# Tuning a minibinder against an NlpC/P60 domain

A tryptophan on a short helix, followed by a second tryptophan and two nearby arginines, marks this site on an NlpC/P60 domain-containing protein from Thermodesulfobacteriota. The binder is a helical protein of 67 residues. Every structure here is a computer model, and every outcome is a prediction drawn from those models, not a measurement.

Target sequence: MHYFDNEAAWEAFRAEAESWLGTPYRHLQRCRGRGADCTLFVGQALLDAGLLTRLEYDYYPRDWHEHTRDEYVLEASHRHMRDYLRPGLEMASLPVGTPLLRGDWLAFSTTERRVTNHCGLAWPCADGGFQMLHAINDRGVSFTPLGNWWLRRMTRHFRIVIAEAEVAAWA

Starting binder: MSERIEEYFEENPEEREDFIEDYHEMRRSSGMSPEEARQYLKEILRMMFPDEGDEDIDEFLDYLIKF

At the start, the binder's Phe19, Ile44, Met47 and Met48 gather around the target's Trp149 and Trp150. Its Glu15 and Asp18 form salt bridges with the target's Arg153 and Arg152, respectively. Each mutant is built from the incumbent, the best design so far, and compared with it. Swaps always refer to binder positions.

## S30Q

Predicted binding is about the same, so the starting design remains the incumbent. Ser30, in the binder's second helix, has no lasting contact with the target. The longer glutamine hydrogen-bonds to the target's Gln131 and rests against Pro145, but added contacts need not bring a gain.

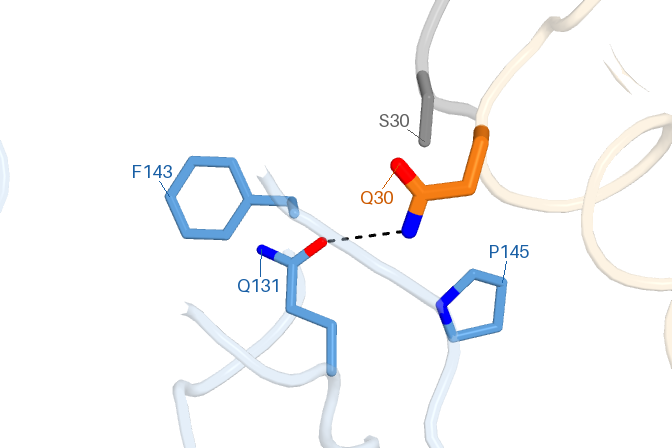
S30Q near Gln131, Phe143 and Pro145, with the old side chain gray, the new one orange and target residues blue. In every panel, a dashed line is a polar contact in that particular model; the text goes by what most predictions agree on, which may be fewer bonds.

## R4H

This swap is predicted to be tolerated, though it is not kept. Arg4, in the first helix, forms a salt bridge with the target's Glu112, which the shorter histidine only grazes. That ion pair seems dispensable.

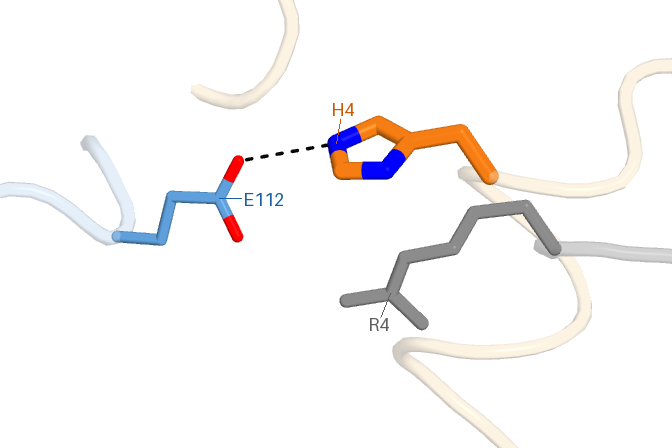
R4H beside the target's Glu112.

## D18Q and E43Y

The pair is expected to reduce affinity and is dropped. Glutamine removes the charge that pairs Asp18 with the target's Arg152, while tyrosine puts a bulky ring in the third helix, near the target's Asn137 and Asp138. The mutant cannot be placed reliably, and either swap could be responsible.

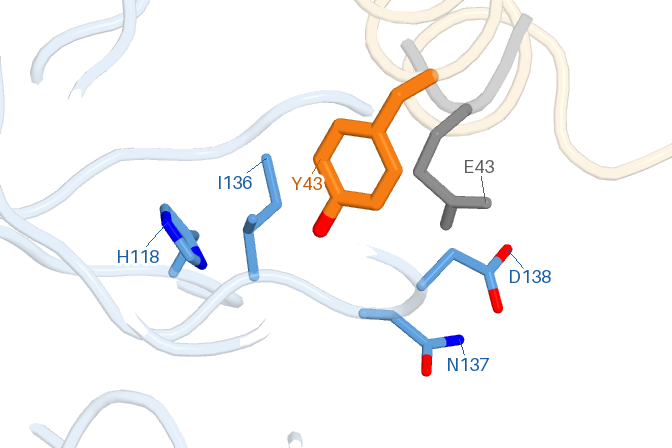
E43Y with the target's Ile136, Asn137 and Asp138.

## F19L and M47D

Predicted binding is far weaker, and the incumbent stands. Phe19 lies against the target's Trp149, and Met47 against Thr110 and Trp150. The mutant's position is uncertain, but shrinking one nonpolar side chain and charging another plausibly disrupts the cover over the tryptophans.

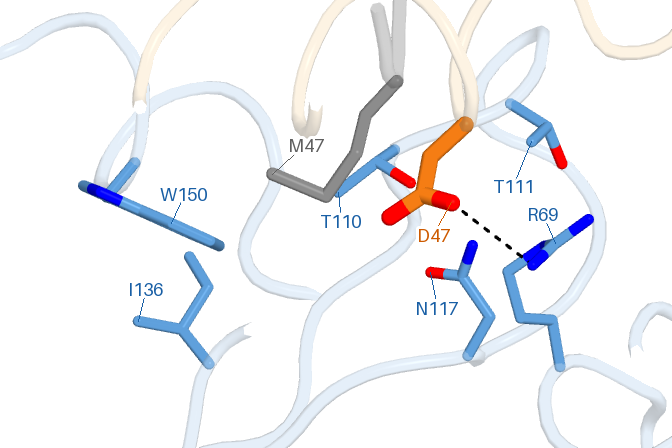
M47D among the target's Thr110, Ile136 and Trp150.

## E14Q and M48F

Together these are predicted to be tolerated, and the incumbent is unchanged. Residue 14 only brushes the target's Arg152 in either form. Phe48 keeps methionine's contact with the target's Trp149 and also reaches Thr110 and Thr111, so there appears to be room for a ring.

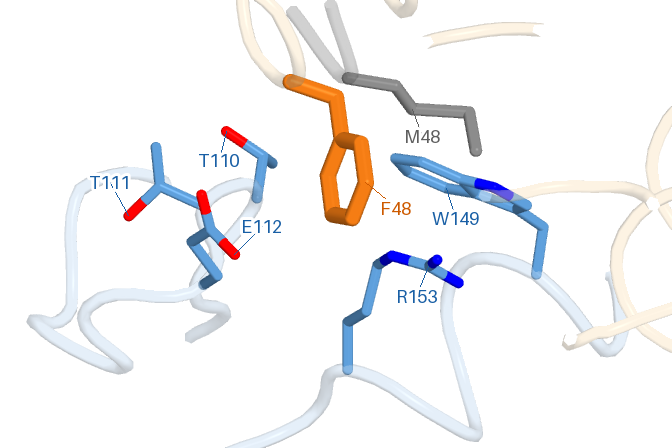
M48F near the target's Thr110, Thr111 and Trp149.

## E15R

This swap is predicted to be severely damaging and is rejected. Glu15, in the second helix, touches the target's Arg152 and pairs with Arg153. No dependable arrangement emerges for the mutant, but a positive charge facing these arginines probably turns attraction into repulsion.

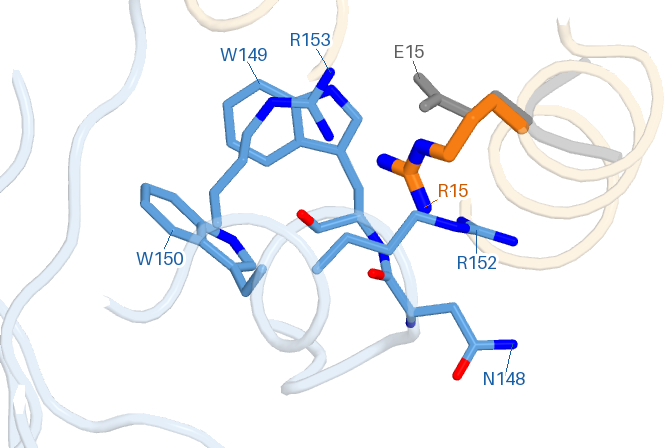
E15R overlaid on the earlier design's pose, near the target's Arg152 and Arg153.

## R4K and D18S

Little change in affinity is expected, and neither swap is kept. Lys4 and Ser18 give up the salt bridges to the target's Glu112 and Arg152, and the binder's Tyr40 loses its hydrogen bonds. Meanwhile, the binder's Asp22 gains hydrogen bonds to the target's Asn148, which may compensate.

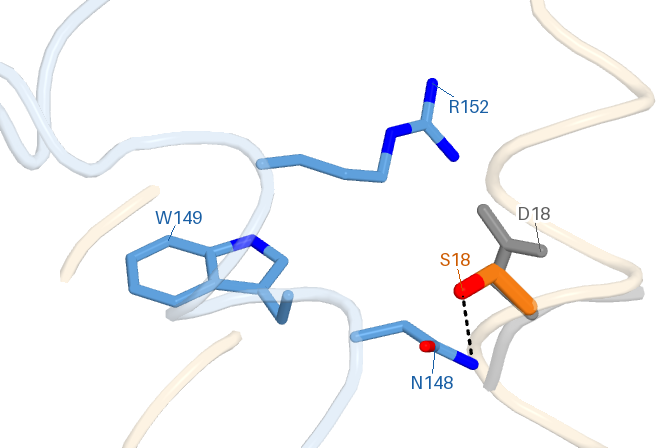
D18S near the target's Asn148 and Arg152, with the old binder superposed on the new pose.

## E43L

Predicted binding holds level, leaving the starting design in place. Leucine removes a negative charge close to the target's Asp138, but only skims that residue and Arg139. Any relief from repulsion may be offset by the lost contact with the target's Asn137.

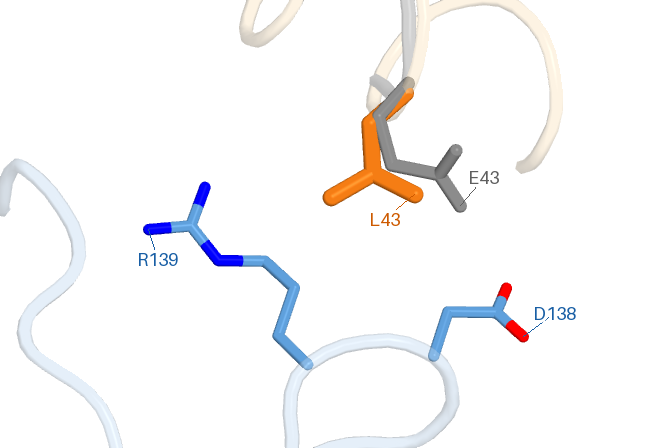
E43L near the target's Asp138 and Arg139, with the old binder superposed on the new pose.

## E14Q and Y40H

This pair is expected to enhance affinity greatly, and the mutant becomes the incumbent. Gln14 now leans on the target's Arg152. In the third helix, Tyr40 hydrogen-bonded to the target's Thr144 and Trp150, whereas the smaller histidine sits against Pro145. The binder's Glu21 and Asp22 also gain hydrogen bonds to the target's Asn148.

A smaller ring may let the second helix settle more closely. E14Q brought no gain alongside M48F, which points toward Y40H, but neither swap is tested alone.

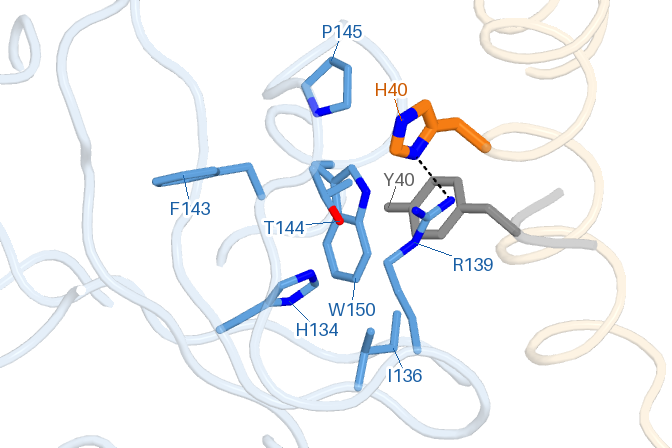
Y40H among the target's Arg139, Thr144, Pro145 and Trp150.

## E21L and M26E

The combination is expected to hurt badly and is discarded. Leu21 cannot make glutamate's hydrogen bond to the target's Asn148. Glu26 still touches the target's Pro145, but sets a charge against a nonpolar ring. The binder's Arg46 also loses its salt bridge to the target's Asp138. Either swap could account for the cost.

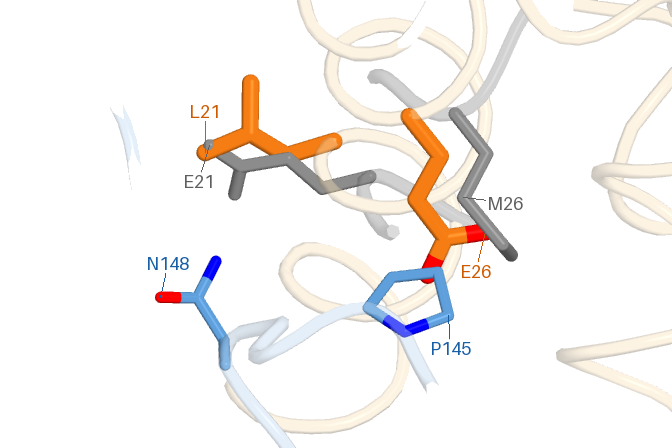
M26E and E21L beside the target's Pro145 and Asn148.

## D22G

Predicted binding is much weaker, so Asp22 stays. This second-helix aspartate lies against the target's Gly147 and hydrogen-bonds to the backbone of Asn148 and Trp149, a good role for a carboxylate at the start of a target helix. Glycine loses these contacts and the binder shifts, suggesting that Asp22 is an anchor. Glycine may also loosen the binder's own helix.

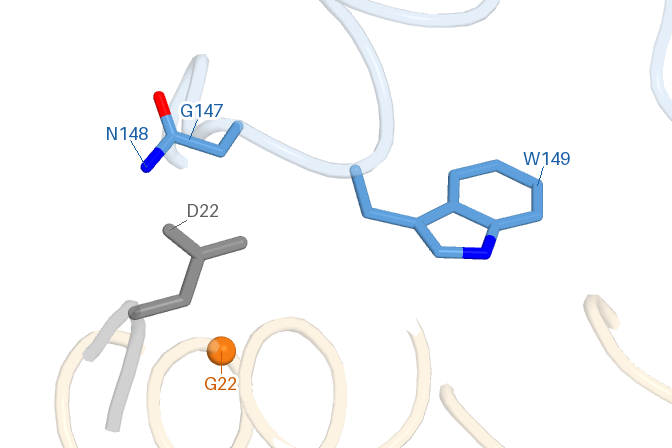
D22G facing the target's Gly147, Asn148 and Trp149.

## E43R

This swap is expected to reduce affinity and is not adopted. In the current incumbent, Glu43 forms a salt bridge with the target's Arg139. Arginine keeps the contact but brings like charges together, the likely source of the penalty.

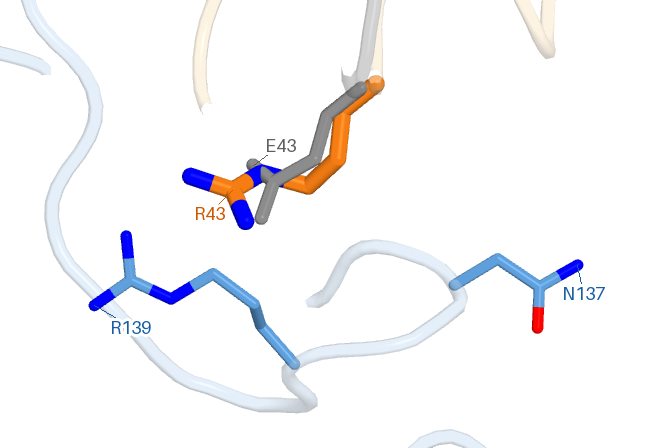
E43R beside the target's Asn137 and Arg139.

## E15N and I44V

The pair is predicted to be highly damaging and is set aside. Asn15 lacks the charge to pair with the target's Arg153, and Val44 offers less nonpolar surface to Trp149 and Trp150. Both are plausible losses, but the swaps come together and the modeled placement is unreliable.

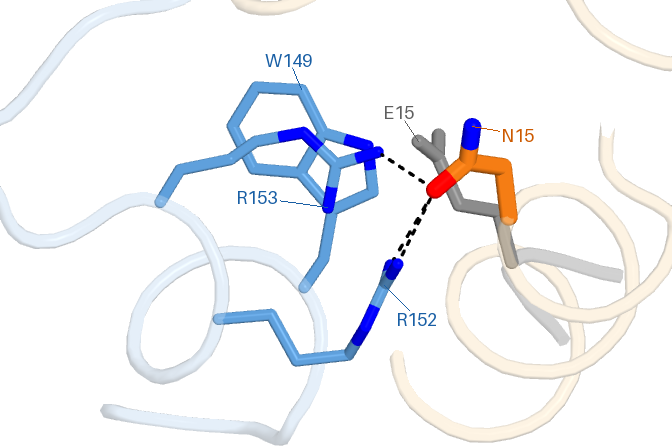
E15N near the target's Trp149, Arg152 and Arg153.

## D18E

The swap is predicted to be tolerated, without displacing the incumbent. Glutamate preserves the salt bridge to the target's Arg152 and adds a backbone hydrogen bond with Asn148, while the binder's Arg46 loses its ion pair. Either acid seems to fit at position 18.

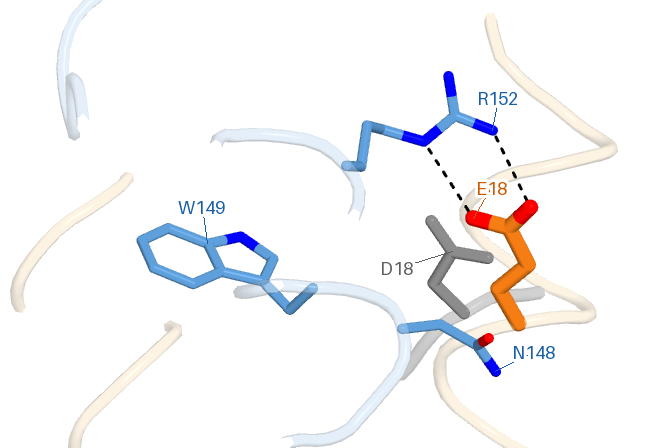
D18E with the target's Asn148, Trp149 and Arg152.

## S29D and I44L

Predicted binding is essentially unchanged, and the incumbent stays. Ser29 scarcely reaches the target's Asp127, and aspartate finds no lasting partner. Leu44 meets the target's Trp149 and Trp150 just as isoleucine does, consistent with their similar size and nonpolar character.

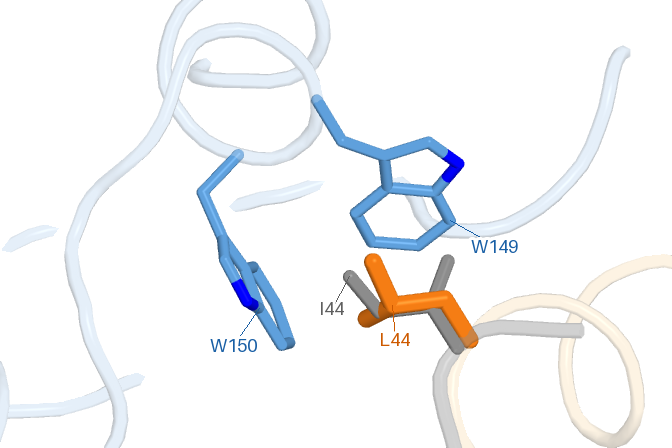
I44L against the target's Trp149 and Trp150.

## E43D

This swap is expected to help, and the mutant takes over as incumbent. Aspartate retains the salt bridge to the target's Arg139, though it no longer lies against that residue as glutamate does. A shorter, less flexible side chain may make the ion pair at lower cost, but the contacts alone do not explain the gain.

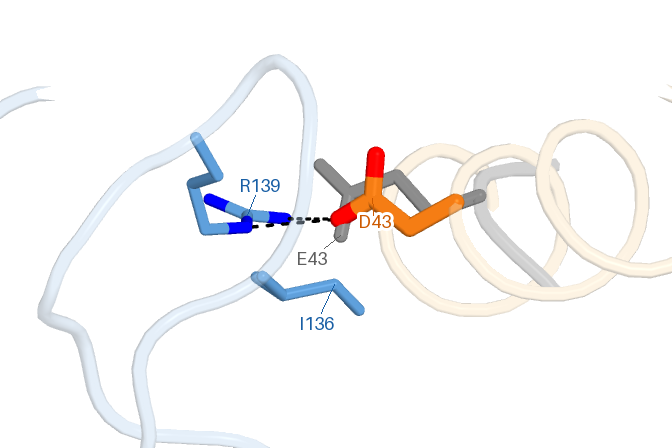
E43D near the target's Ile136 and Arg139.

## Y8A and D18G

Together these are expected to reduce affinity sharply, and both are dropped. Alanine loses Tyr8's contact with the target's Glu112 and its hydrogen bond to Arg153. Glycine loses Asp18's salt bridge to the target's Arg152. Since serine was tolerated at position 18 in an earlier pair, the missing tyrosine or glycine's flexibility may matter more than the charge.

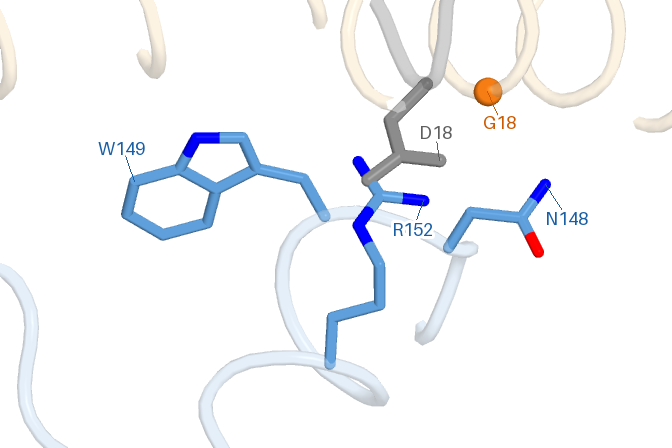
D18G near the target's Asn148, Trp149 and Arg152.

## D18T and M47F

Predicted binding is far weaker, and the incumbent holds. Thr18 trades the salt bridge with the target's Arg152 for a hydrogen bond. Phe47 still touches the target's Thr110 and Ile136, but meets His118 instead of Trp150. The rigid ring may fit poorly, although threonine could share the blame.

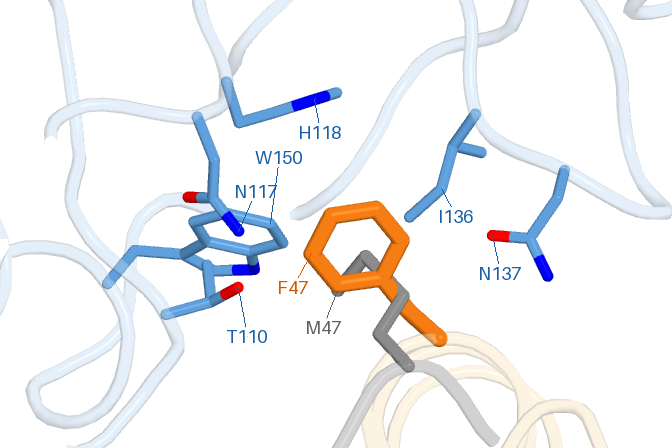
M47F among the target's Thr110, His118, Ile136 and Trp150.

## M47K

This swap is expected to hurt greatly and is rejected. Like phenylalanine, lysine reaches the target's His118 and loses Trp150, and it brings a charge into largely nonpolar surroundings. As a lone swap, it shows that the predictions depend strongly on position 47.

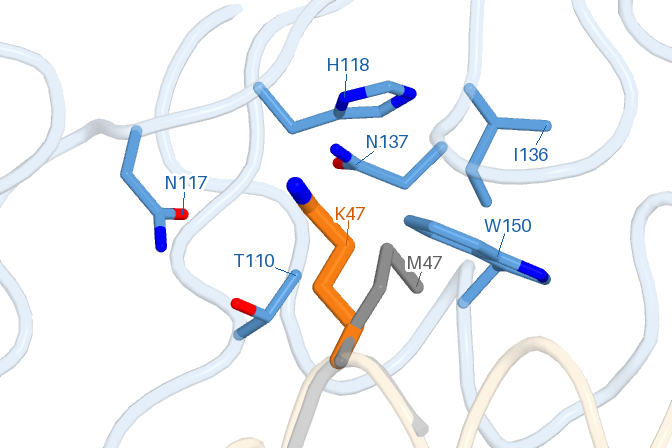
M47K among the target's Thr110, His118, Ile136 and Trp150.

## The resulting design

The best design overall carries E14Q, Y40H and E43D. Its predicted binding is far stronger than that of the starting binder, and its interface is modeled with confidence.

Final binder: MSERIEEYFEENPQEREDFIEDYHEMRRSSGMSPEEARQHLKDILRMMFPDEGDEDIDEFLDYLIKF

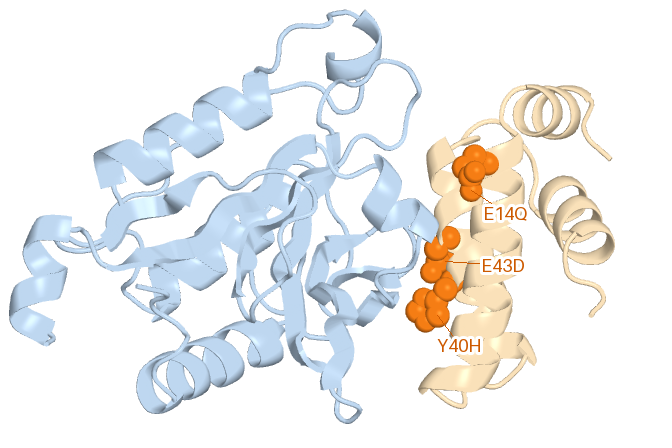
The final complex, with the target pale blue, the binder pale orange and side chains that differ from the start as orange spheres.

## What this target wants

The predictions favor nonpolar cover for the target's Trp149 and Trp150, supplied by the binder's Phe19, Ile44, Met47 and Met48. Leucine at 44 and phenylalanine at 48 appear acceptable. Methionine is preferred at 47, where every mutant with a replacement fares much worse.

Around this core, they favor binder acids: Glu15 for the target's Arg153, Asp22 for the backbone of Asn148 and Trp149, and Asp43 for Arg139. Position 18 accepts either acid opposite the target's Arg152, although that charge may not be essential. On the evidence of paired swaps only, the models also prefer His40 and Met26 beside the target's Pro145, along with Tyr8, Gln14 and Glu21.

They disfavor arginine at 15 or 43, a charge at 47 and glycine at 22. Changes at the binder's peripheral positions 4, 29 and 30 make little predicted difference.